We began with an antibody Fv modelled against the tail terminator protein from Methylobacteriaceae, its binding loops spread across several of the target's strands and an acidic loop. All the structures and binding effects here were computed rather than measured, and they could be mistaken.

The target sequence was: MPSKREQVIEAVAALVKAALPKAAHYRNEVKQRTIPTNGYVNVDDGDPGDPEVTLNPTTWIYEHELPVEVAANAYGTKTAEQRLDAMLQAIGGAVAADRTLGGLCDYLQVSAAATEPLTAEGAKVSRLAVVGITAVYGTTDPLN

The starting design was: VH: EVTLKESGPALVKPTQTLTLTCTFSGFRLLFKRVGAGWIRQPPGKALEWLANIDKNGEKYYNPSLKNRLTISKDTSKNQVVLTMTNMDPVDTATYYCARASRRTFMVWGQGTMVTVSS VL: DIQMTQSPSSLSASVGDRVTITCLASEDIAYGVAWYQQKPGKAPKLLIYAAILLKSGVPSRFSGSGSGTDYTLTISSLQPEDFATYYCQQRRSYPPTFGGGTKVEIK

Modelled complex:
């Protein structure tokens, strides 16, 4: 049985993949050679950080932010900016539709996206955004 | 992977203002919200917390020093800055910056020695 | 402010020994303690956070335990690289406060 931490990461990745089924999906990818026609999403495991501990019963509560890279290029009549915006809206909609990951966490939050131009190999015009998806969850066993 | 490096003057005269800069390497503050803190250690003595700035930008100061301290974050430069006014010889110490998660210091810089003397 | 009383202030030990260091908080800190290792001339390094959680890359011979006001760092089999000063630190509330340190020396 995977740890609560791993289950939350996998569920966030699955939620994002369901929102953007045509995009390429990576986990903890450090290099990207080219941007696929339908863009890519890279979910970073992040760092659950130092938990808050509550008593009665003893519960370790994490605010676990997963950085999510979203990249798009221009295609057809649409700019990279327009395509990136559509991808971000899809992710936002998916989080809004399932704020608990089916009860796996207490709630999900999405932070504001930071964007910048990205020059991919092959000289295509592209853009990147990084969105924080924060899952708040508790466990009685922080090692599992 | 993630490293922090302190920079600033090694020698400061009494009453002057000390400005220390912590530069993060291995990730970008623009894309990853993290907290940071400053801790000092006088020669041969224990660690003393100075200030934190959390992932949301909220600032916290050691109550015995709060009128002398200012902490800020410059995400465009990947830096956290500490300013400490009215330096005195008792403030001679090694000054560390650290990446903070809540009030725990997860990763520390190497430290910079600051001597306060005439 | 929460006071952290660390003991012993120093100890001498041989390679292979089991070493324990204790830290007493002036009030219940609900596992809100971190442990740091500091070698001479070097920055502190986080070993244990939330009383029991091992920082990534820290050898498994280090462990933390305790609850309430009483917390312990244990080194199960002391190695040559473990001779250092160890600090506890409460992170339950501002201001975070440190213990006075425990110097572990070669016997």
């Amino acid at each position: 049985m995977p740890s609560k931490r791993e289950q939350v990461i996998e569920a966030v990745a699955a939620l994002v993949k369901a929102a953007l089924p045509k995009a390429a999906h990576y986990r903890n990818e450090v290099k990207q050679r080219t941007i696929p026609t339908n863009g890519y999403v890279n979910v970073d495991d992040g760092d659950p950080g130092d938990p808050e501990v509550t008593l009665n019963p003893t519960t370790w509560i994490y605010e676990h932010e997963l950085p999510v890279e979203v990249a798009a290029n221009a295609y057809g009549t649409k700019t990279a900016e327009q395509r990136l915006d559509a991808m971000l809206q899809a992710i936002g909609g998916a989080v809004a539709a399932d704020r608990t990951l089916g009860g796996l966490c207490d709630y999900l939050q999405v932070s504001a996206a930071a964007t910048e131009p990205l020059t991919a190999e092959g000289a295509k015009v592209s853009r990147l955004a990084v969105v924080g998806i924060t899952a708040v969850y508790g466990t009685t066993d922080p090692l599992n | 992977e993630v490293t922090l490096k302190e920079s600033g003057p090694a020698l400061v005269k009494p009453t002057q203002t000390l400005t220390l800069t912590c530069t993060f390497s291995g990730f970008r503050l623009l894309f990853k919200r993290v907290g940071a803190g400053w801790i000092r250690q006088p020669p041969g003595k224990a660690l003393e917390w100075l200030a934190n700035i959390d992932k949301n930008g909220e600032k916290y100061y050691n109550p015995s020093l709060k009128n002398r301290l200012t902490i800020s974050k410059d995400t465009s430069k990947n830096q956290v800055v500490l300013t400490m006014t009215n330096m005195d010889p008792v403030d001679t110490a090694t000054y560390y910056c650290a990446r903070a998660s809540r009030r725990t210091f997860m990763v520390w810089g190497q430290g910079t020695m600051v001597t306060v003397s005439s | 402010d929460i006071q952290m009383t660390q003991s012993p202030s120093s100890l001498s030990a041989s390679v292979g020994d089991r070493v324990t260091i204790t830290c007493l908080a002036s009030e219940d800190i609900a596992y809100g303690v971190a442990w740091y290792q500091q070698k001479p001339g070097k920055a502190p390094k986080l070993l244990i956070y939330a009383a029991i959680l091992l920082k990534s890359g820290v050898p498994s011979r280090f462990s933390g335990s305790g609850s309430g006001t009483d917390y312990t760092l244990t080194i199960s089999s002391l190695q040559p690289e473990d001779f250092a000063t160890y600090y506890c630190q409460q992170r339950r509330s501002y201001p975070p406060t440190f213990g006075g340190g425990t110097k572990v020396e070669i016997k």

Binder residues carry H: for the heavy chain or L: for the light, target residues carry no prefix, and numbering runs sequentially along each chain. At the centre sat the target's Asp50, surrounded by H:Ser101, H:Arg102, H:Thr104, L:Tyr49 and L:Arg91. To one side, the light chain covered a nonpolar patch of Pro51, Val53, Leu55 and Trp60. Elsewhere, H:Phe31 lay on the strands around Val130, and basic side chains paired with Asp47, Glu52, Glu63 and Glu116. Each trial was built on the best design so far, which I call the template.

The first trial was L:Y49N, at a framework tyrosine that rested against Asp50 and Pro51. The variant showed greatly reduced predicted binding, and we kept the template. No reliable pose emerged, but asparagine was probably too small and polar to replace an aromatic ring lying against proline.

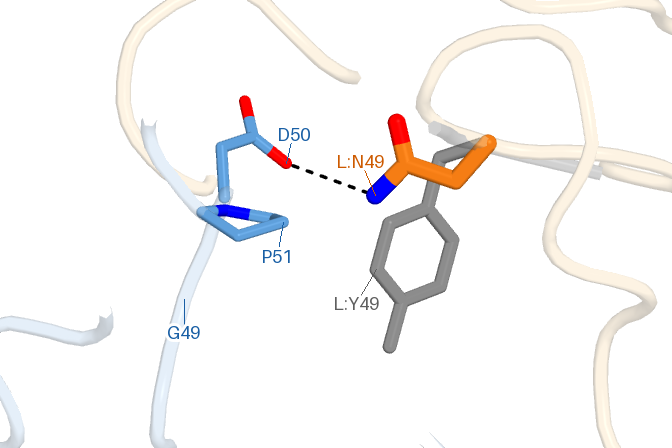
L:Y49N is shown with the old side chain in gray, the new one in orange, and the target's Gly49, Asp50 and Pro51 in blue. Throughout, dashed lines are the polar contacts of just the one model drawn; the text goes by what most predictions agree on, which may be fewer bonds.

Next came L:A30I in CDR-L1, where the alanine touched Leu55. With this mutation in place, the binder was predicted to bind better, and it became the template. Isoleucine reached Val53 as well as Leu55. The added hydrophobic packing apparently outweighed the loss of a hydrogen bond from L:Arg92 to the Val53 backbone.

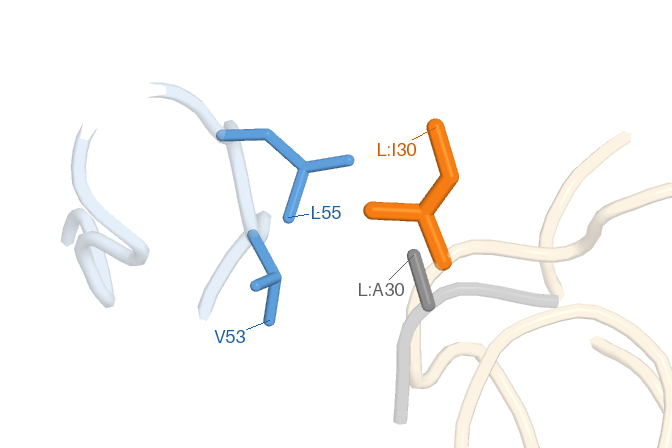
L:A30I is shown beside the target's Val53 and Leu55.

The third trial, H:G57D, changed a CDR-H2 glycine that had no lasting contact with the target. For computed binding, the result was rough parity with the template, which stayed in place. The aspartate found no steady partner either, so its charge presumably sat too far away to matter.

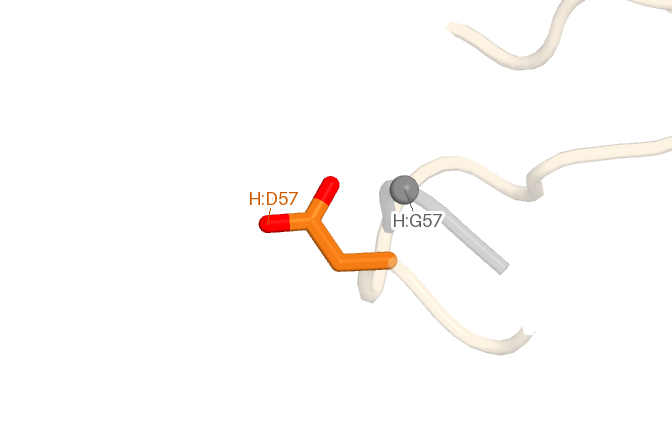
H:G57D is shown with no target residue close enough to draw.

L:R92E reversed the charge of a CDR-L3 arginine that now only grazed Glu52 and Val53. In terms of predicted binding, this was a large step backward, and it was dropped. The variant could not be placed with confidence. A carboxylate near Glu52 would likely be repelled, so even a residue making little contact may matter through its charge.

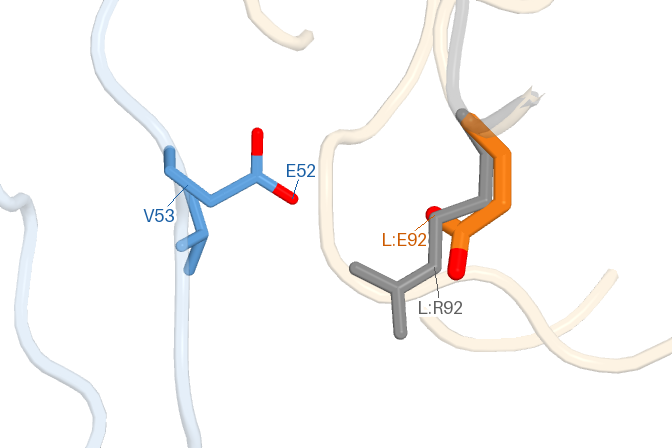
L:R92E is laid onto the earlier design's pose beside the target's Glu52 and Val53.

The fifth trial combined H:S101L + H:R102N + L:I30K + L:Y31W. Both CDR-H3 residues had hydrogen-bonded to the Asp50 backbone, and the arginine also paired with Glu52. L:Ile30 had covered Val53 and Leu55, and L:Tyr31 had covered Val53, Thr58 and Trp60. The computed verdict was much weaker binding, so the template stood. There was no dependable pose to inspect. Losing a salt bridge and putting lysine on a nonpolar patch were both plausible costs, but the trial could not separate the mutations.

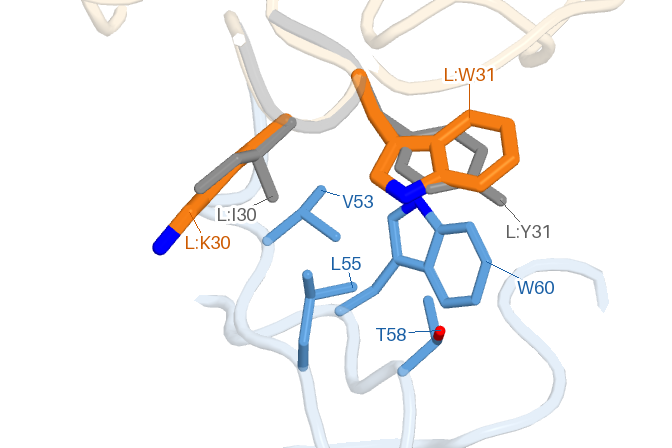
L:I30K + L:Y31W are laid onto the earlier design's pose near the target's Val53, Leu55, Thr58 and Trp60.

L:A50S added a hydroxyl to a CDR-L2 alanine that sat against Pro51. The change hurt predicted binding and was left behind. Yet the serine kept the Pro51 contact and gained a hydrogen bond to Asp50. Perhaps that bond did not repay the cost of stripping water from the hydroxyl.

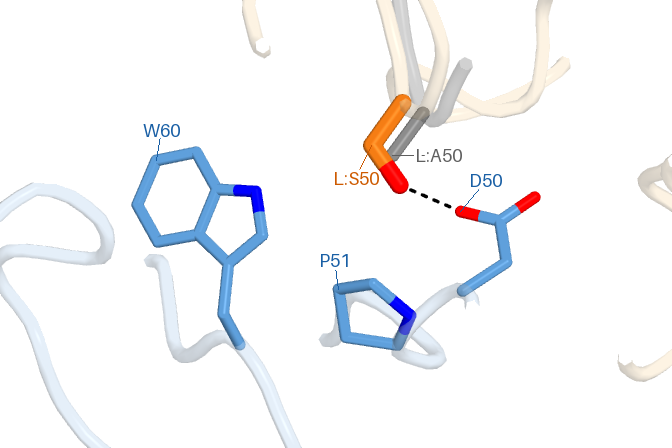
L:A50S is shown with the target's Asp50, Pro51 and Trp60.

Then came H:K32Y + H:N56Y + L:Y31P + L:R91S. H:Lys32 had touched Pro67, H:Asn56 had no steady partner, and L:Tyr31 lay on Val53, Thr58 and Trp60. L:Arg91 had formed salt bridges with Asp50 and Glu52 and a hydrogen bond to the Pro51 backbone. The variant showed sharply reduced binding in the prediction and was set aside. Its pose was uncertain. Proline removed an aromatic ring and may have distorted CDR-L1, although any of the mutations could have contributed.

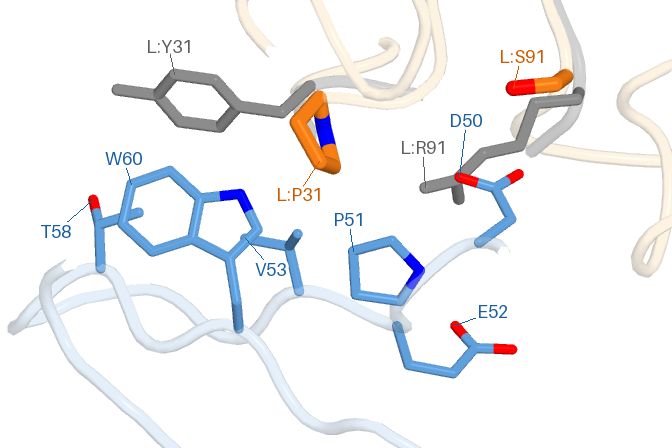
L:Y31P + L:R91S are shown near the target's Asp50, Pro51, Glu52, Val53, Thr58 and Trp60.

The eighth trial was H:E58N + H:M106F + L:R91S + L:P96A. Of the residues replaced, only L:Arg91 had steadily engaged the target, at Asp50, Pro51 and Glu52. With these in place, the binder was expected to bind better, and all four entered the template. H:Phe106 in CDR-H3 now packed against Asp50, which L:Ser91 only brushed. H:Arg102 also settled against Asp50 while losing its salt bridge to Glu52, and H:Asn58 and L:Ala96 made no lasting contact. The phenylalanine may have used room vacated by L:Arg91, and removing a glutamate may have suited this acidic surface, but the credit belonged to the set.

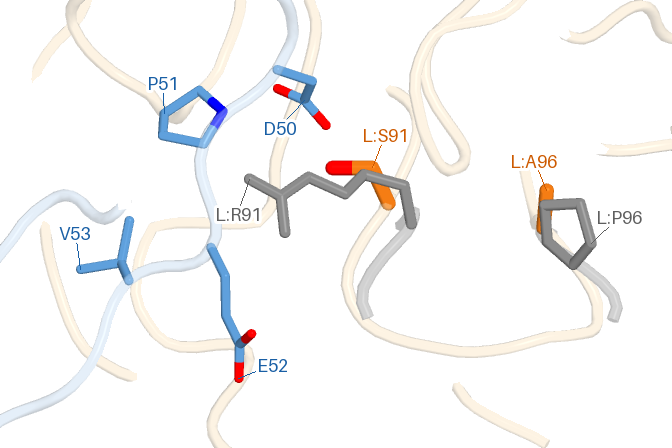
L:R91S + L:P96A are shown near the target's Asp50, Pro51, Glu52 and Val53.

In H:S101T + L:I30L + L:Y49T + L:I52V, every mutation fell on a contact. The serine had touched Gly49 and bonded to the Asp50 backbone, while L:Ile30 met Val53 and Leu55, L:Tyr49 met Asp50 and Pro51, and L:Ile52 met Trp60. The result for modelled binding was a heavy loss, and the template was unchanged. No convincing pose was found. Losing the L:Tyr49 ring was a natural suspect after the first trial, though the three conservative swaps could not be cleared.

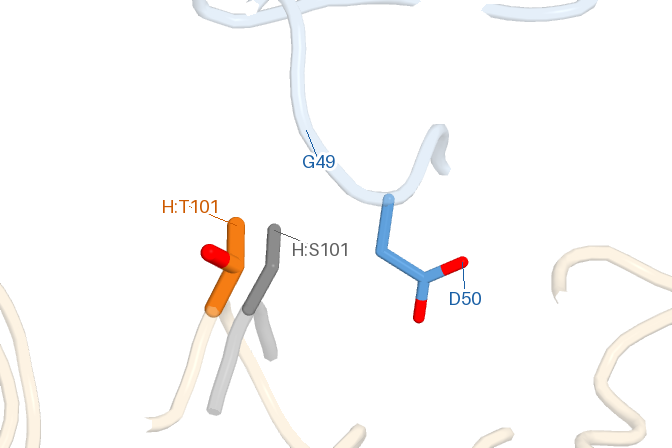
H:S101T is shown beside the target's Gly49 and Asp50.

H:F106Y put a hydroxyl on the ring that lay against Asp50. In terms of predicted binding it was a step backward, so phenylalanine stayed. The tyrosine hydrogen-bonded to both the side chain and backbone of Asp50, and L:Arg92 gained a salt bridge to Glu52, but L:Tyr49 lost its packing against Asp50. As with L:A50S, extra hydrogen bonding brought no benefit, possibly because the hydroxyl was costly to bury or crowded its neighbours.

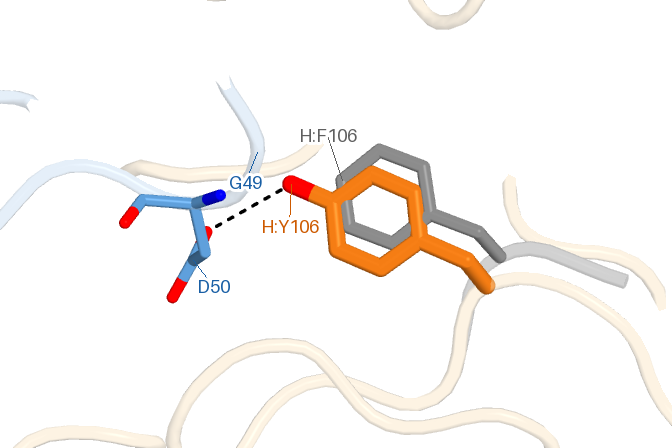
H:F106Y is shown beside the target's Gly49 and Asp50.

The eleventh trial, H:L29S, replaced a CDR-H1 leucine that had no stable contact with the target. The computed call was improved binding, and this became the template. The serine touched Glu69, and the contacts around it shifted. H:Leu30 gained Glu116 and Val130, H:Phe31 traded Ala114 and Glu116 for Glu65, and H:Arg28 lost its salt bridge to Glu116. The smaller side chain probably let the loop settle more favorably on the strands.

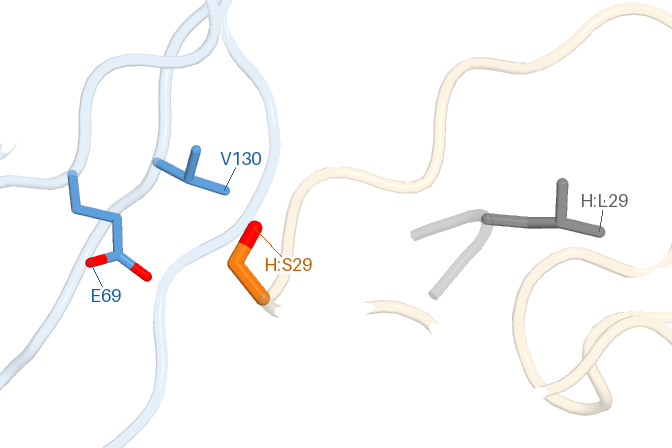
H:L29S is shown near the target's Glu69 and Val130, with the old binder laid onto the new pose.

Next was H:F31H + H:R33Y + H:T104V + L:A50V. H:Phe31 had lain across Glu65, Pro67 and Val130 through Gly132, and H:Arg33 had paired with Glu65. H:Thr104 had hydrogen-bonded to Asp50, and L:Ala50 had touched Pro51. Together the changes badly hurt predicted binding and were discarded. Without a trustworthy pose, I could only infer some mixture of lost polar bonds, poorer packing on the strands and crowding at Pro51.

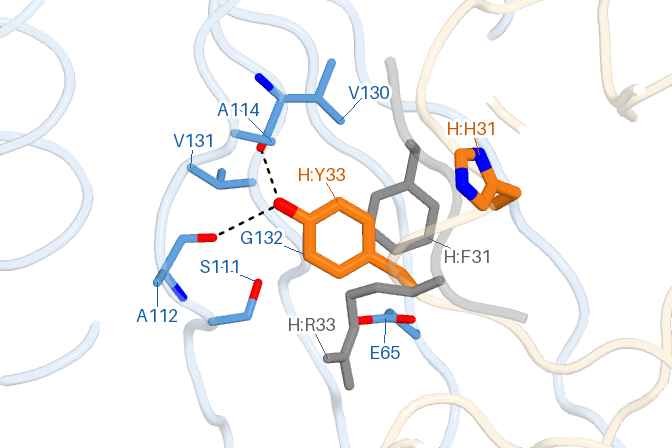
H:F31H + H:R33Y are shown with target residues including Glu65, Ala114, Val130, Val131 and Gly132.

H:R102N was then tried alone. This arginine had bonded to the Asp50 backbone and lain against Asp50 and Glu52. The variant showed far weaker predicted binding, so the arginine remained. No clear pose emerged, but asparagine likely lacked both the reach and the positive charge that suited those acids. This mutation might also have accounted for much of the loss in the fifth trial, although the template differed.

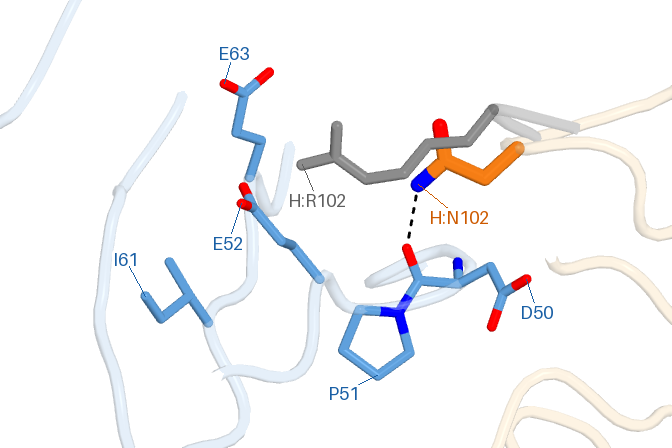
H:R102N is shown near the target's Asp50, Pro51, Glu52, Ile61 and Glu63.

H:F105L changed a CDR-H3 phenylalanine with no persistent target contact. With leucine in place, the binder was predicted to bind worse, and we kept the template. Leucine made no steady contact either, so the contacts did not explain the result. The ring may have supported the loop from within the antibody.

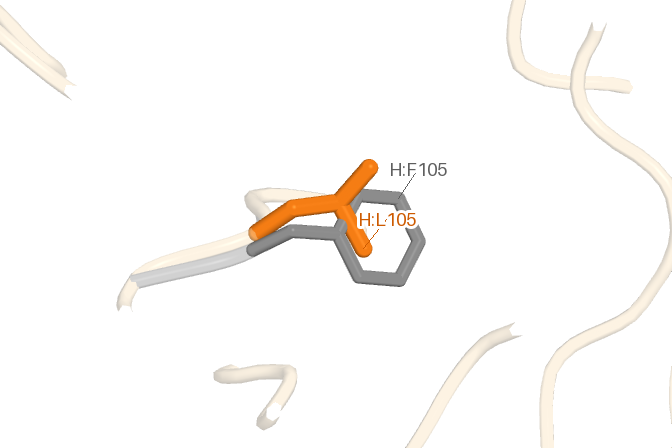
H:F105L is shown with no target residue near enough to appear.

L:I30W placed a large aromatic side chain where isoleucine met Val53 and Leu55. For computed binding, the result was a large loss, and isoleucine was retained. Tryptophan kept only Leu55. Across the interface, H:Leu30 lost Glu116 and H:Phe31 lost Glu65 and Pro67, although H:Lys55 gained a salt bridge to Glu63 and H:Phe106 reached Gly49. The bulky ring may have tilted the whole Fv.

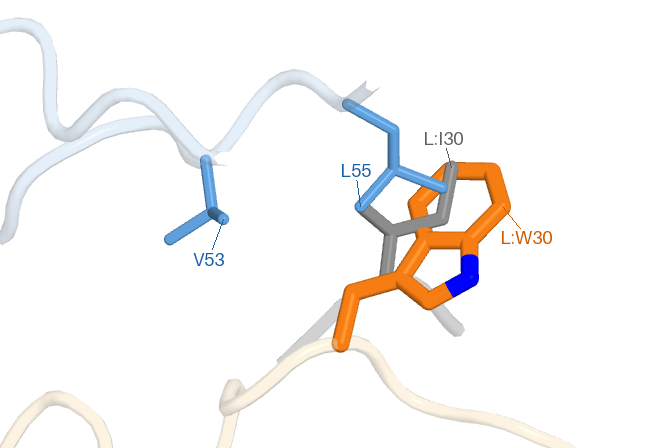
L:I30W is shown beside the target's Val53 and Leu55.

The sixteenth trial was H:F31N + H:S101R + H:T104R + L:Y49K. The phenylalanine had covered the strands around Pro67 and Val130, the serine and threonine had hydrogen-bonded to Asp50, and the tyrosine had rested on Asp50 and Pro51. The combination severely hurt predicted binding and was not kept. The binder had no well-defined placement. Added positive charge apparently could not make up for losing two aromatic rings and two compact hydrogen-bonding residues, though their separate effects were unknown.

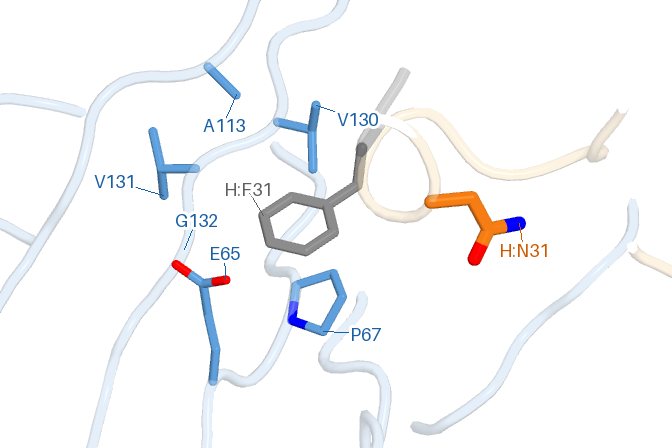
H:F31N is laid onto the earlier design's pose near the target's Glu65, Pro67, Ala113 and Val130 through Gly132.

The best of the series was therefore the template from the eleventh trial, carrying H:L29S + H:E58N + H:M106F + L:A30I + L:R91S + L:P96A. It ranked far above the start in predicted binding, and its interface was modelled with confidence.

Its sequence was: VH: EVTLKESGPALVKPTQTLTLTCTFSGFRSLFKRVGAGWIRQPPGKALEWLANIDKNGNKYYNPSLKNRLTISKDTSKNQVVLTMTNMDPVDTATYYCARASRRTFFVWGQGTMVTVSS VL: DIQMTQSPSSLSASVGDRVTITCLASEDIIYGVAWYQQKPGKAPKLLIYAAILLKSGVPSRFSGSGSGTDYTLTISSLQPEDFATYYCQQSRSYPATFGGGTKVEIK

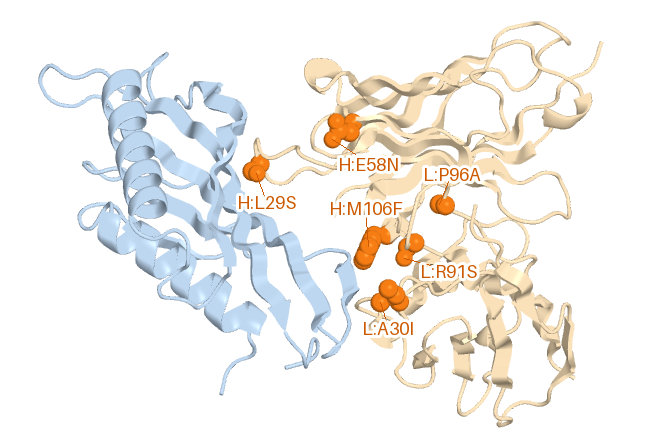
The whole final complex is shown with the target in pale blue, the binder in pale orange, and the side chains that differ from the start as orange spheres.

So what did this target want from a binder? Around Asp50 and Pro51, the predictions favored a close enclosure, with aromatic L:Tyr49, small nonpolar L:Ala50, long basic H:Arg102, and phenylalanine over tyrosine at H:106. H:Ser101 and H:Thr104 supplied compact hydrogen bonds, though neither was tested alone. At Val53 and Leu55, they favored a medium-sized hydrophobic residue, with L:Ile30 beating both alanine and tryptophan, next to the ring of L:Tyr31. On the strands, they favored serine at H:29, with H:Leu30 and H:Phe31 packed around Val130 and basic residues facing Asp44, Asp47 and Glu65.

The predictions argued against a negative charge near Glu52, extra hydroxyls aimed at Asp50, excess bulk at L:30, and shrinking L:Tyr49 or H:Arg102. They also favored keeping H:Phe105, even though it made no steady contact with the target.